The target was a DUF5615 domain-containing protein from the Terrabacteria group.

Target sequence: MNFLVDENMPRNLAAAIVELGFSAEDVRDIGLRGRPDTEVMEAATKNDAIIITRDRGLADPRGWSEDFTAGAIFVNLPSDTPAKTVNDKVLDLIANRLPESLLGAVTNLEPRRAISRPIRRKSK

Starting nanobody, numbered sequentially along the chain: EVQLVESGGGLVQTGDSLRLSCAASGSLDSYEASAWFRQAPGKQRELVARVARGGGTYYADFAKVRFTISRDTAKQTVYLQMSSLRPEDTAVYYCAVQGQRSSYWGQGTQVTVSS

Co-folded model of the target and the binder:
Amino acid sequence: MNFLVDENMPRNLAAAIVELGFSAEDVRDIGLRGRPDTEVMEAATKNDAIIITRDRGLADPRGWSEDFTAGAIFVNLPSDTPAKTVNDKVLDLIANRLPESLLGAVTNLEPRRAISRPIRRKSK
Amino acid sequence: EVQLVESGGGLVQTGDSLRLSCAASGSLDSYEASAWFRQAPGKQRELVARVARGGGTYYADFAKVRFTISRDTAKQTVYLQMSSLRPEDTAVYYCAVQGQRSSYWGQGTQVTVSS
């Protein structure tokens, strides 16, 4: 799985994801710091990367380009959550989830649960 | 389509060691990771350990001290060395390989730890 880590995430999260054996980049390391959401989405589309963000707007499928299918993880943790705890919860999520459950979905990561909802197909 | 065949399960006593093996029909390096999962009766399947193509490992908290995952790329085999086994380790153990978009699973091997 490929991940694109938004600038509202802890600086070392992308490196920790790579240590788990996934591919990950931080938007700050690829020249996208402070850039519009459309450019972040373009990079995620190019690399078929799941976006990890605290920004509800960026994690909303209604705003995505038609070409973006990889999905997003919306980090819905309290704003005072320590960076280490944010990283630990994201790493636990992606280590314990199958590719099939994260790809093509929006995953809402809450303090006590994570809920994935498919974005391209009606659930039956 | 890779096939995965687990072996090494069985009935053991508390405190015993056991080594699980998972033979792959193809190259493990074609996948991002190899993993062991387990499922006890009435419980959800849970990760035990993961080894990335690059060698990085990840362990569930219950496994960090007592279990070791490894690969033999010459034999295309993934191992789980389990030590100090406890009754709560009783489960069906599944080998998996994780591609970029899909996981592929073995049929599982039963591990039963008696008191």

All structures, and every verdict on whether a change strengthened, weakened or preserved binding, were computed rather than measured.

The G99Y variant seemed, by prediction, to bind less strongly than the starting design, which served as the first reference. The binder's G99, in CDR3, had only grazed target P99, and with tyrosine the complex could not be placed reliably. Perhaps the loop could not accommodate so large a ring.

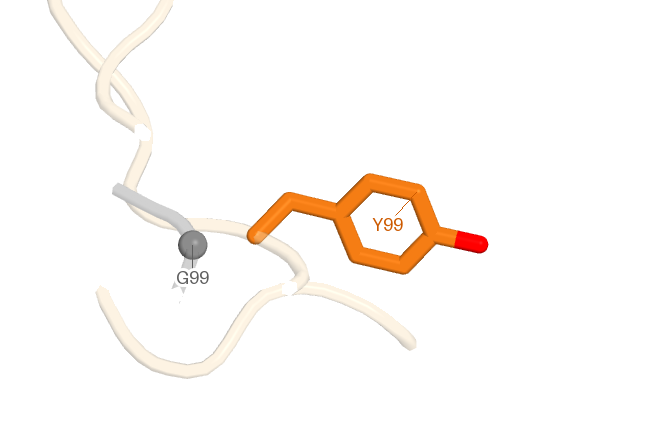
G99Y, with no target residue close enough to draw; close-ups show old side chains in gray, new ones in orange and target residues in blue. The close-ups each come from a single predicted structure, whose polar contacts are dashed; the discussion ignores those that don't recur across predictions.

In a word, the prediction for E32M+S102G was worse, and by a wide margin. E32 in CDR1 had hydrogen-bonded to the backbone of target M1, while S102 in CDR3 had brushed target P99 and E100. No dependable pose remained. Methionine is a poor substitute for a carboxylate and glycine loosens a loop, so either change could have contributed.

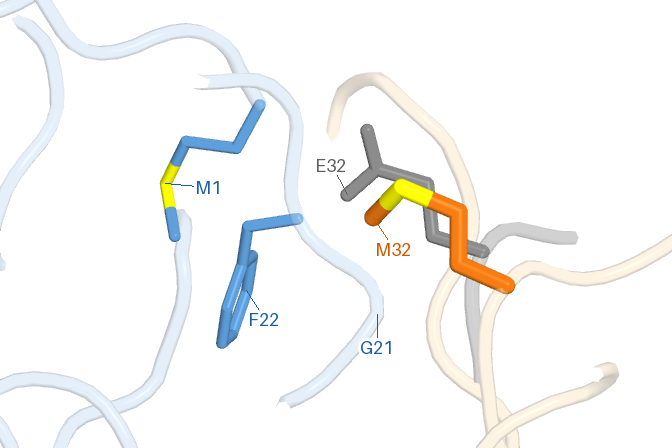
E32M beside target M1, G21 and F22.

With E32P installed, the nanobody was predicted to be an inferior binder, and its position on the target was uncertain. Proline cannot reproduce the glutamate's hydrogen bond to target M1 and also constrains the backbone. Either effect might explain the loss.

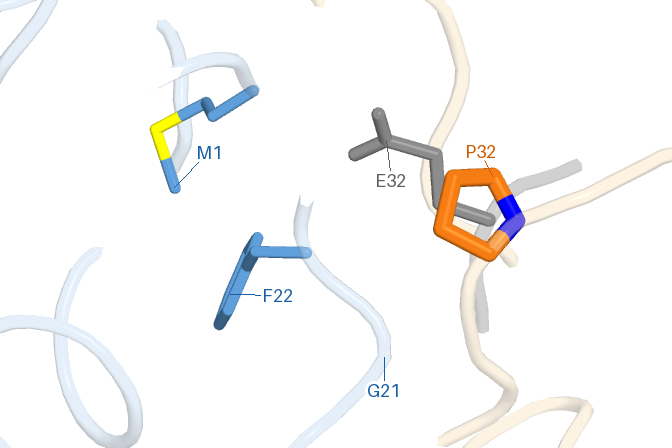
E32P with target M1, G21 and F22.

In silico, E32F+S103E lowered affinity sharply and left no convincing pose. Besides removing the glutamate that bound target M1, it replaced CDR3's S103, which had hydrogen-bonded to target E100 through both backbone and side chain. A new carboxylate could plausibly repel E100, although the two changes were not separated.

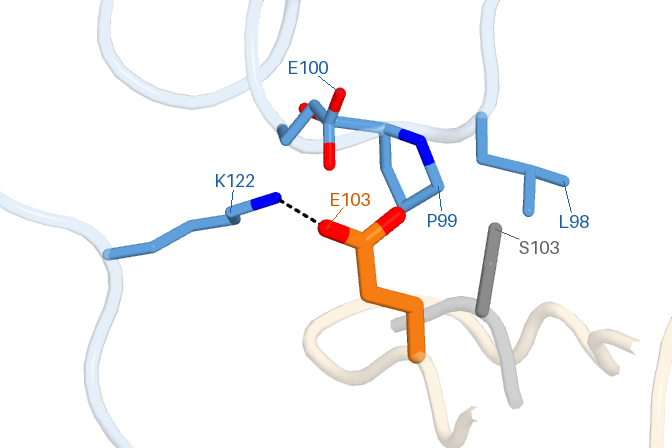
S103E with target L98, P99, E100 and K122.

The R53K+G99S variant appeared in the model to bind about as strongly as the reference. Neither arginine nor lysine at CDR2 position 53 held a steady contact, and serine at binder position 99 skimmed target P99 as glycine had. A small side chain seemed acceptable where tyrosine had not been.

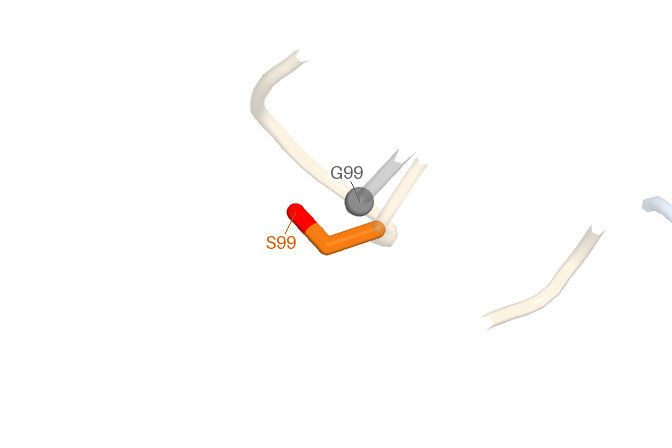
G99S, with no target residue within drawing range.

The computed verdict on G56T+S102K was, in a word, better. G56 in CDR2 had scarcely reached target E19, whereas threonine packed against it and hydrogen-bonded to its backbone, a natural use of a side chain bearing both a methyl and a hydroxyl. The binder's Y58 also gained a hydrogen bond to target N96. K102, like the serine before it, only brushed target P99 and E100. The contacts pointed toward threonine, but the changes came together, and both entered the new reference.

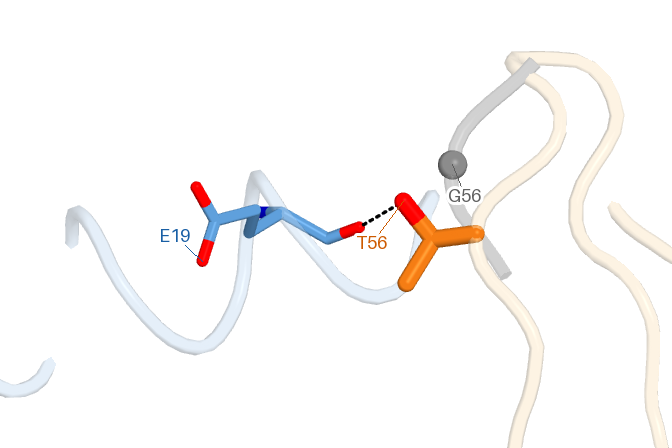
G56T beside target E19.

With Q98I installed, the nanobody was expected to be a superior binder. The CDR3 glutamine had lain loosely against target R97, L98 and P99, while isoleucine packed on L98 and P99. A branched hydrocarbon presumably suited this leucine and proline surface better than a polar amide did. I98 was carried forward.

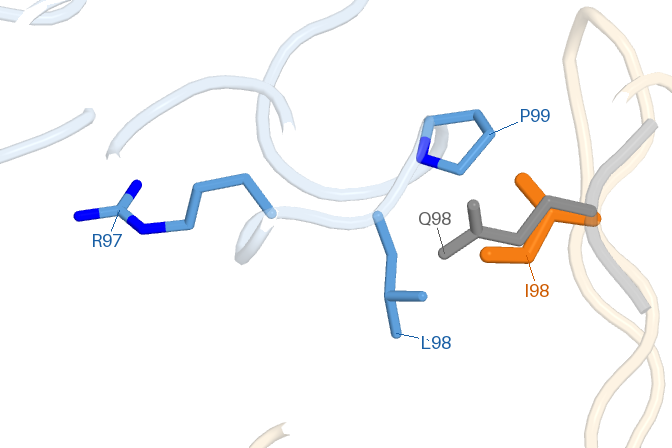
Q98I with target R97, L98 and P99.

In silico, Y58G weakened binding severely. This CDR2 tyrosine had packed on target L20 and A95 and hydrogen-bonded to target D92, so its ring and hydroxyl both had work to do on the target's helices. Glycine offered neither, which probably explains why no reliable pose emerged.

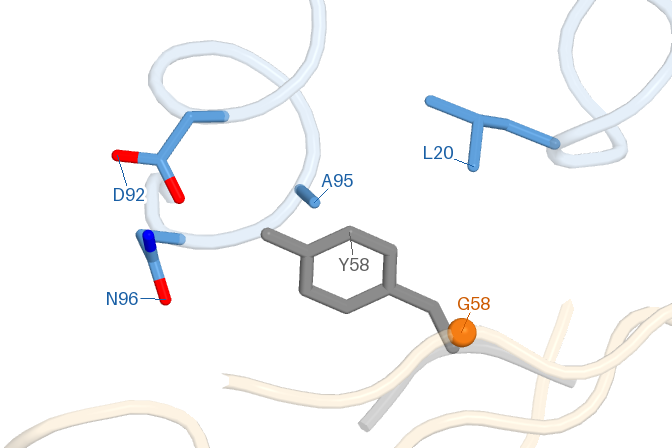
Y58G with target L20, D92, A95 and N96.

The T56G+I98Q variant seemed, computationally, to bind far less strongly than the reference. These two reversions removed the binder's hold on target E19 and reduced its packing on target L98 and P99 to a light touch. The binder's Y58 also lost its packing on target L20. K102 was still present, so the lysine alone evidently could not sustain the earlier gains.

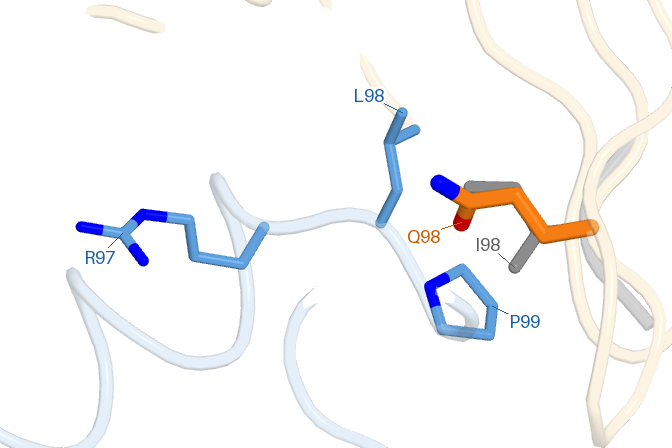
I98Q next to target R97, L98 and P99.

If I had to sum up the prediction for S30K+G54S in a word, it would be neutral. Neither position 30 in CDR1 nor position 54 in CDR2 engaged the target steadily, before or after, and the reference stayed as it was.

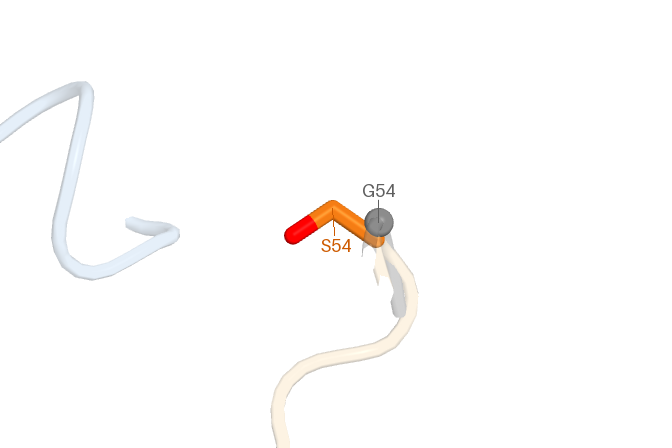
G54S, with no target residue near enough to show.

With G54S installed alone, the nanobody was modelled as an equivalent binder. Here the serine just reached target E19, where glycine had made no lasting contact, but that touch was apparently too slight to matter.

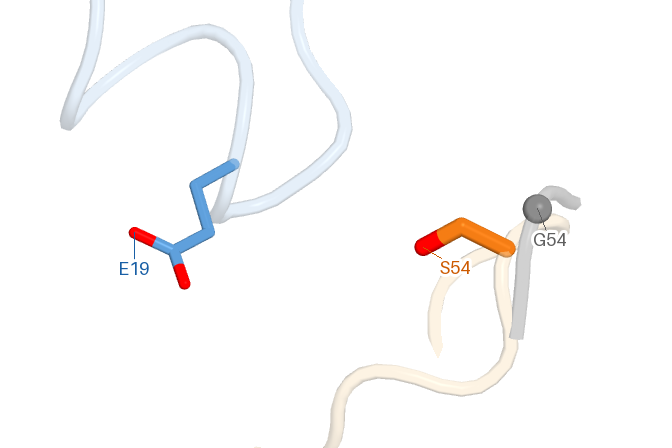
G54S near target E19.

In silico, A52I caused a large drop in affinity. The CDR2 alanine had sat lightly against target L20 and G21. Isoleucine packed on G21, but the binder's R50 and T56 lost their hydrogen bonds to the backbones of target L20 and E19, respectively. The extra bulk probably held the loop away from the target, buying a little packing at the expense of its polar anchors.

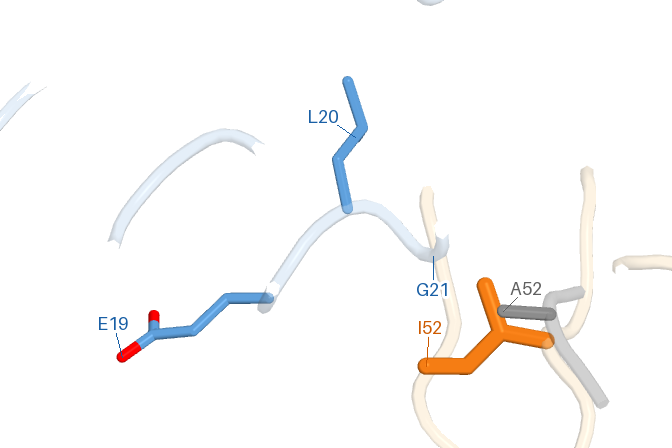
A52I with target E19, L20 and G21.

The G99S+S103N variant seemed in the calculation to bind much more weakly than the reference, and its pose was unresolved. The binder's S99 replaced a glycine that only grazed target P99, while N103 replaced the serine bonded to target E100. Since G99S had been tolerated in an earlier pairing, I suspected the asparagine, which is polar but larger and differently shaped.

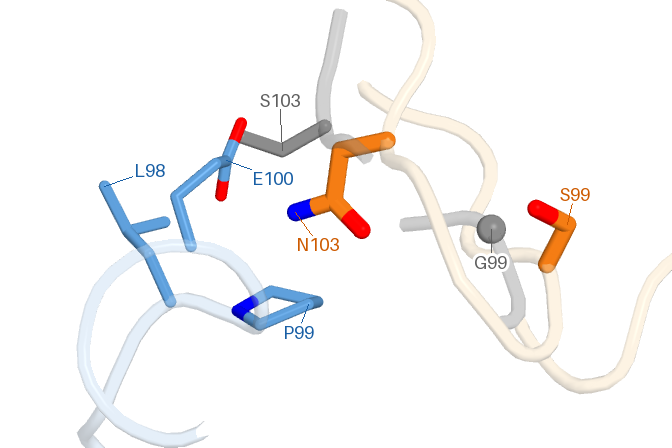
S103N and G99S with target L98, P99 and E100.

The one-word prediction for R50F was worse, and substantially so. The CDR2 arginine had packed on target F22 and hydrogen-bonded to the backbone of target L20. Phenylalanine packed on both but could not make that bond. The binder's E32 gained packing on target F22, and its framework L47 gained a backbone hydrogen bond to target N96, yet these did not compensate. The site appeared to need a hydrogen-bond donor as well as nonpolar surface.

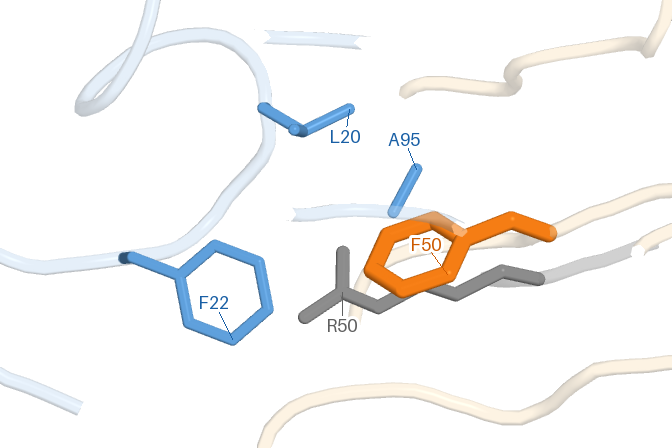
R50F with target L20, F22 and A95.

With S103Y installed, the nanobody was predicted to be a markedly inferior binder, with no trustworthy pose. This change isolated binder position 103. Tyrosine kept a hydroxyl but held it much farther from the backbone, suggesting that serine's bonding to target E100 depended on its short reach.

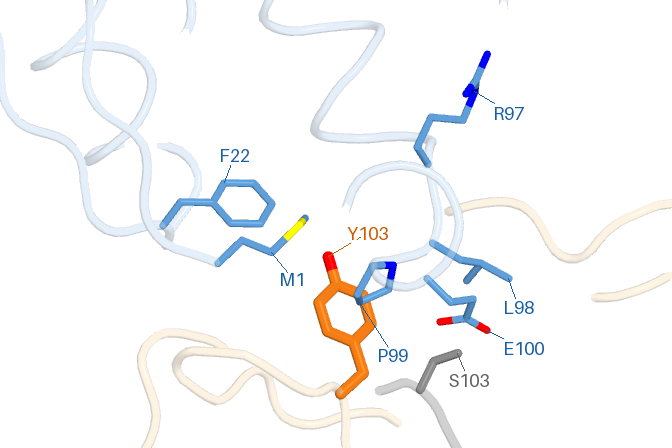
S103Y with target M1, F22, R97, L98, P99 and E100.

In silico, S30K+G99S raised affinity. Binder position 30 still made no steady contact, and serine at position 99 touched target P99 as faintly as glycine had. Elsewhere, the binder's E32 gained packing on target F22 and its Y58 on target N96. Each change had appeared in a neutral pair before, and their own contacts did not explain the gain, though a subtle shift of the loops was possible. Both joined the reference.

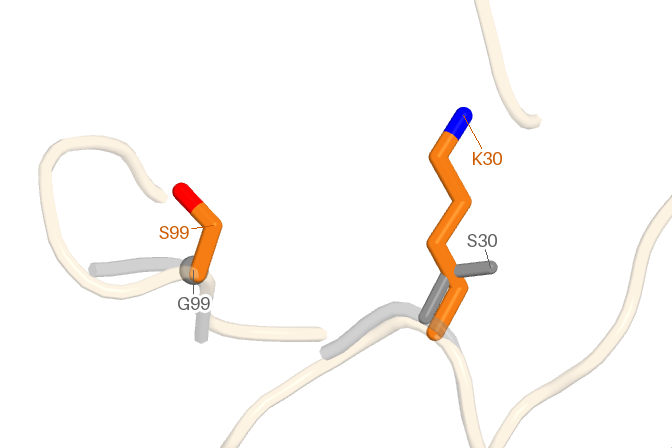
G99S from S30K+G99S, with no target residue close enough to draw.

The Q100P+S103G variant seemed, as modelled, to bind less strongly than the reference. The binder's Q100 in CDR3 had packed on target M1, whereas proline only skimmed target M1, P99 and L103. G103 kept the backbone hydrogen bond to target E100 but lacked the side-chain one. Although the binder's K102 now packed on target E100, its E32 lost packing on target F22 and its Y58 lost both packing and hydrogen bonding to target N96. The loss could not be assigned to either change alone.

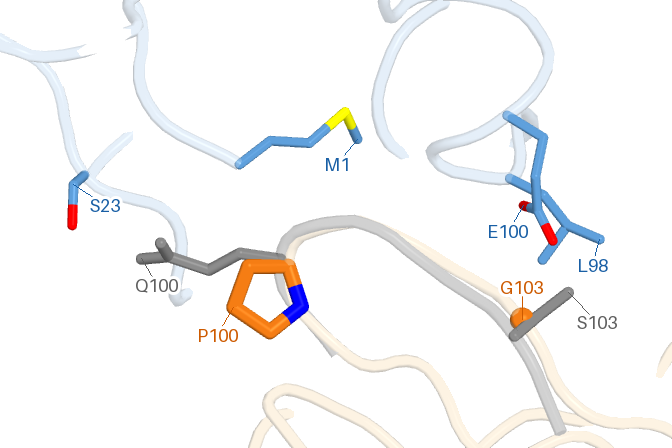
S103G and Q100P with target M1, S23, L98 and E100.

The best design overall was therefore the one carrying S30K+G56T+Q98I+G99S+S102K. It was predicted to bind far better than the start, with a confidently modelled interface.

Final sequence: EVQLVESGGGLVQTGDSLRLSCAASGSLDKYEASAWFRQAPGKQRELVARVARGGTTYYADFAKVRFTISRDTAKQTVYLQMSSLRPEDTAVYYCAVISQRKSYWGQGTQVTVSS

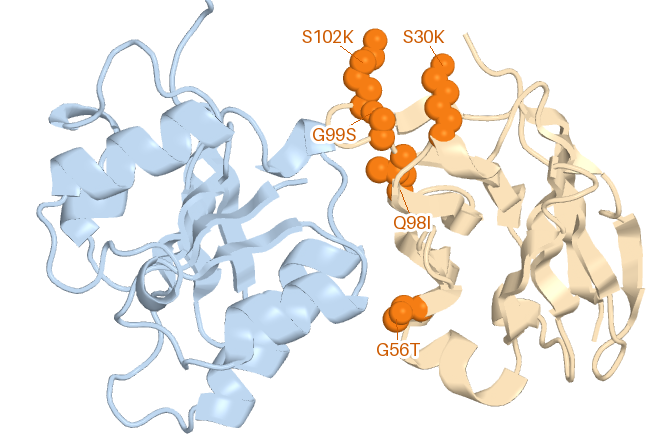
The final complex, with the target in pale blue, the binder in pale orange and side chains differing from the start as orange spheres.

Taken together, the predictions favored a binder that paired precise hydrogen bonds with a patch of nonpolar packing. In CDR2, they favored threonine at 56 and arginine at 50 to engage the backbones of target E19 and L20, a small alanine at 52, and tyrosine at 58 to pack on target A95 and N96 while bonding to D92 and N96. In CDR1, they favored glutamate at 32, bonded to target M1. In CDR3, they favored hydrophobic isoleucine at 98 against target L98 and P99, a small residue at 99, and serine at 103 facing target E100.

The modelled interface also relied on the binder's Q100 packing on target M1, its R101 forming a salt bridge with target D48, and its framework F37, W105 and L47 covering target L98 and N96, though none of these was tested alone. Binder positions 30, 53 and 54 tolerated the substitutions tried. The predictions argued against adding bulk at binder positions 52, 99 or 103, stripping away the Y58 side chain, or trading the hydrogen bonds of the binder's E32 and R50 for nonpolar side chains.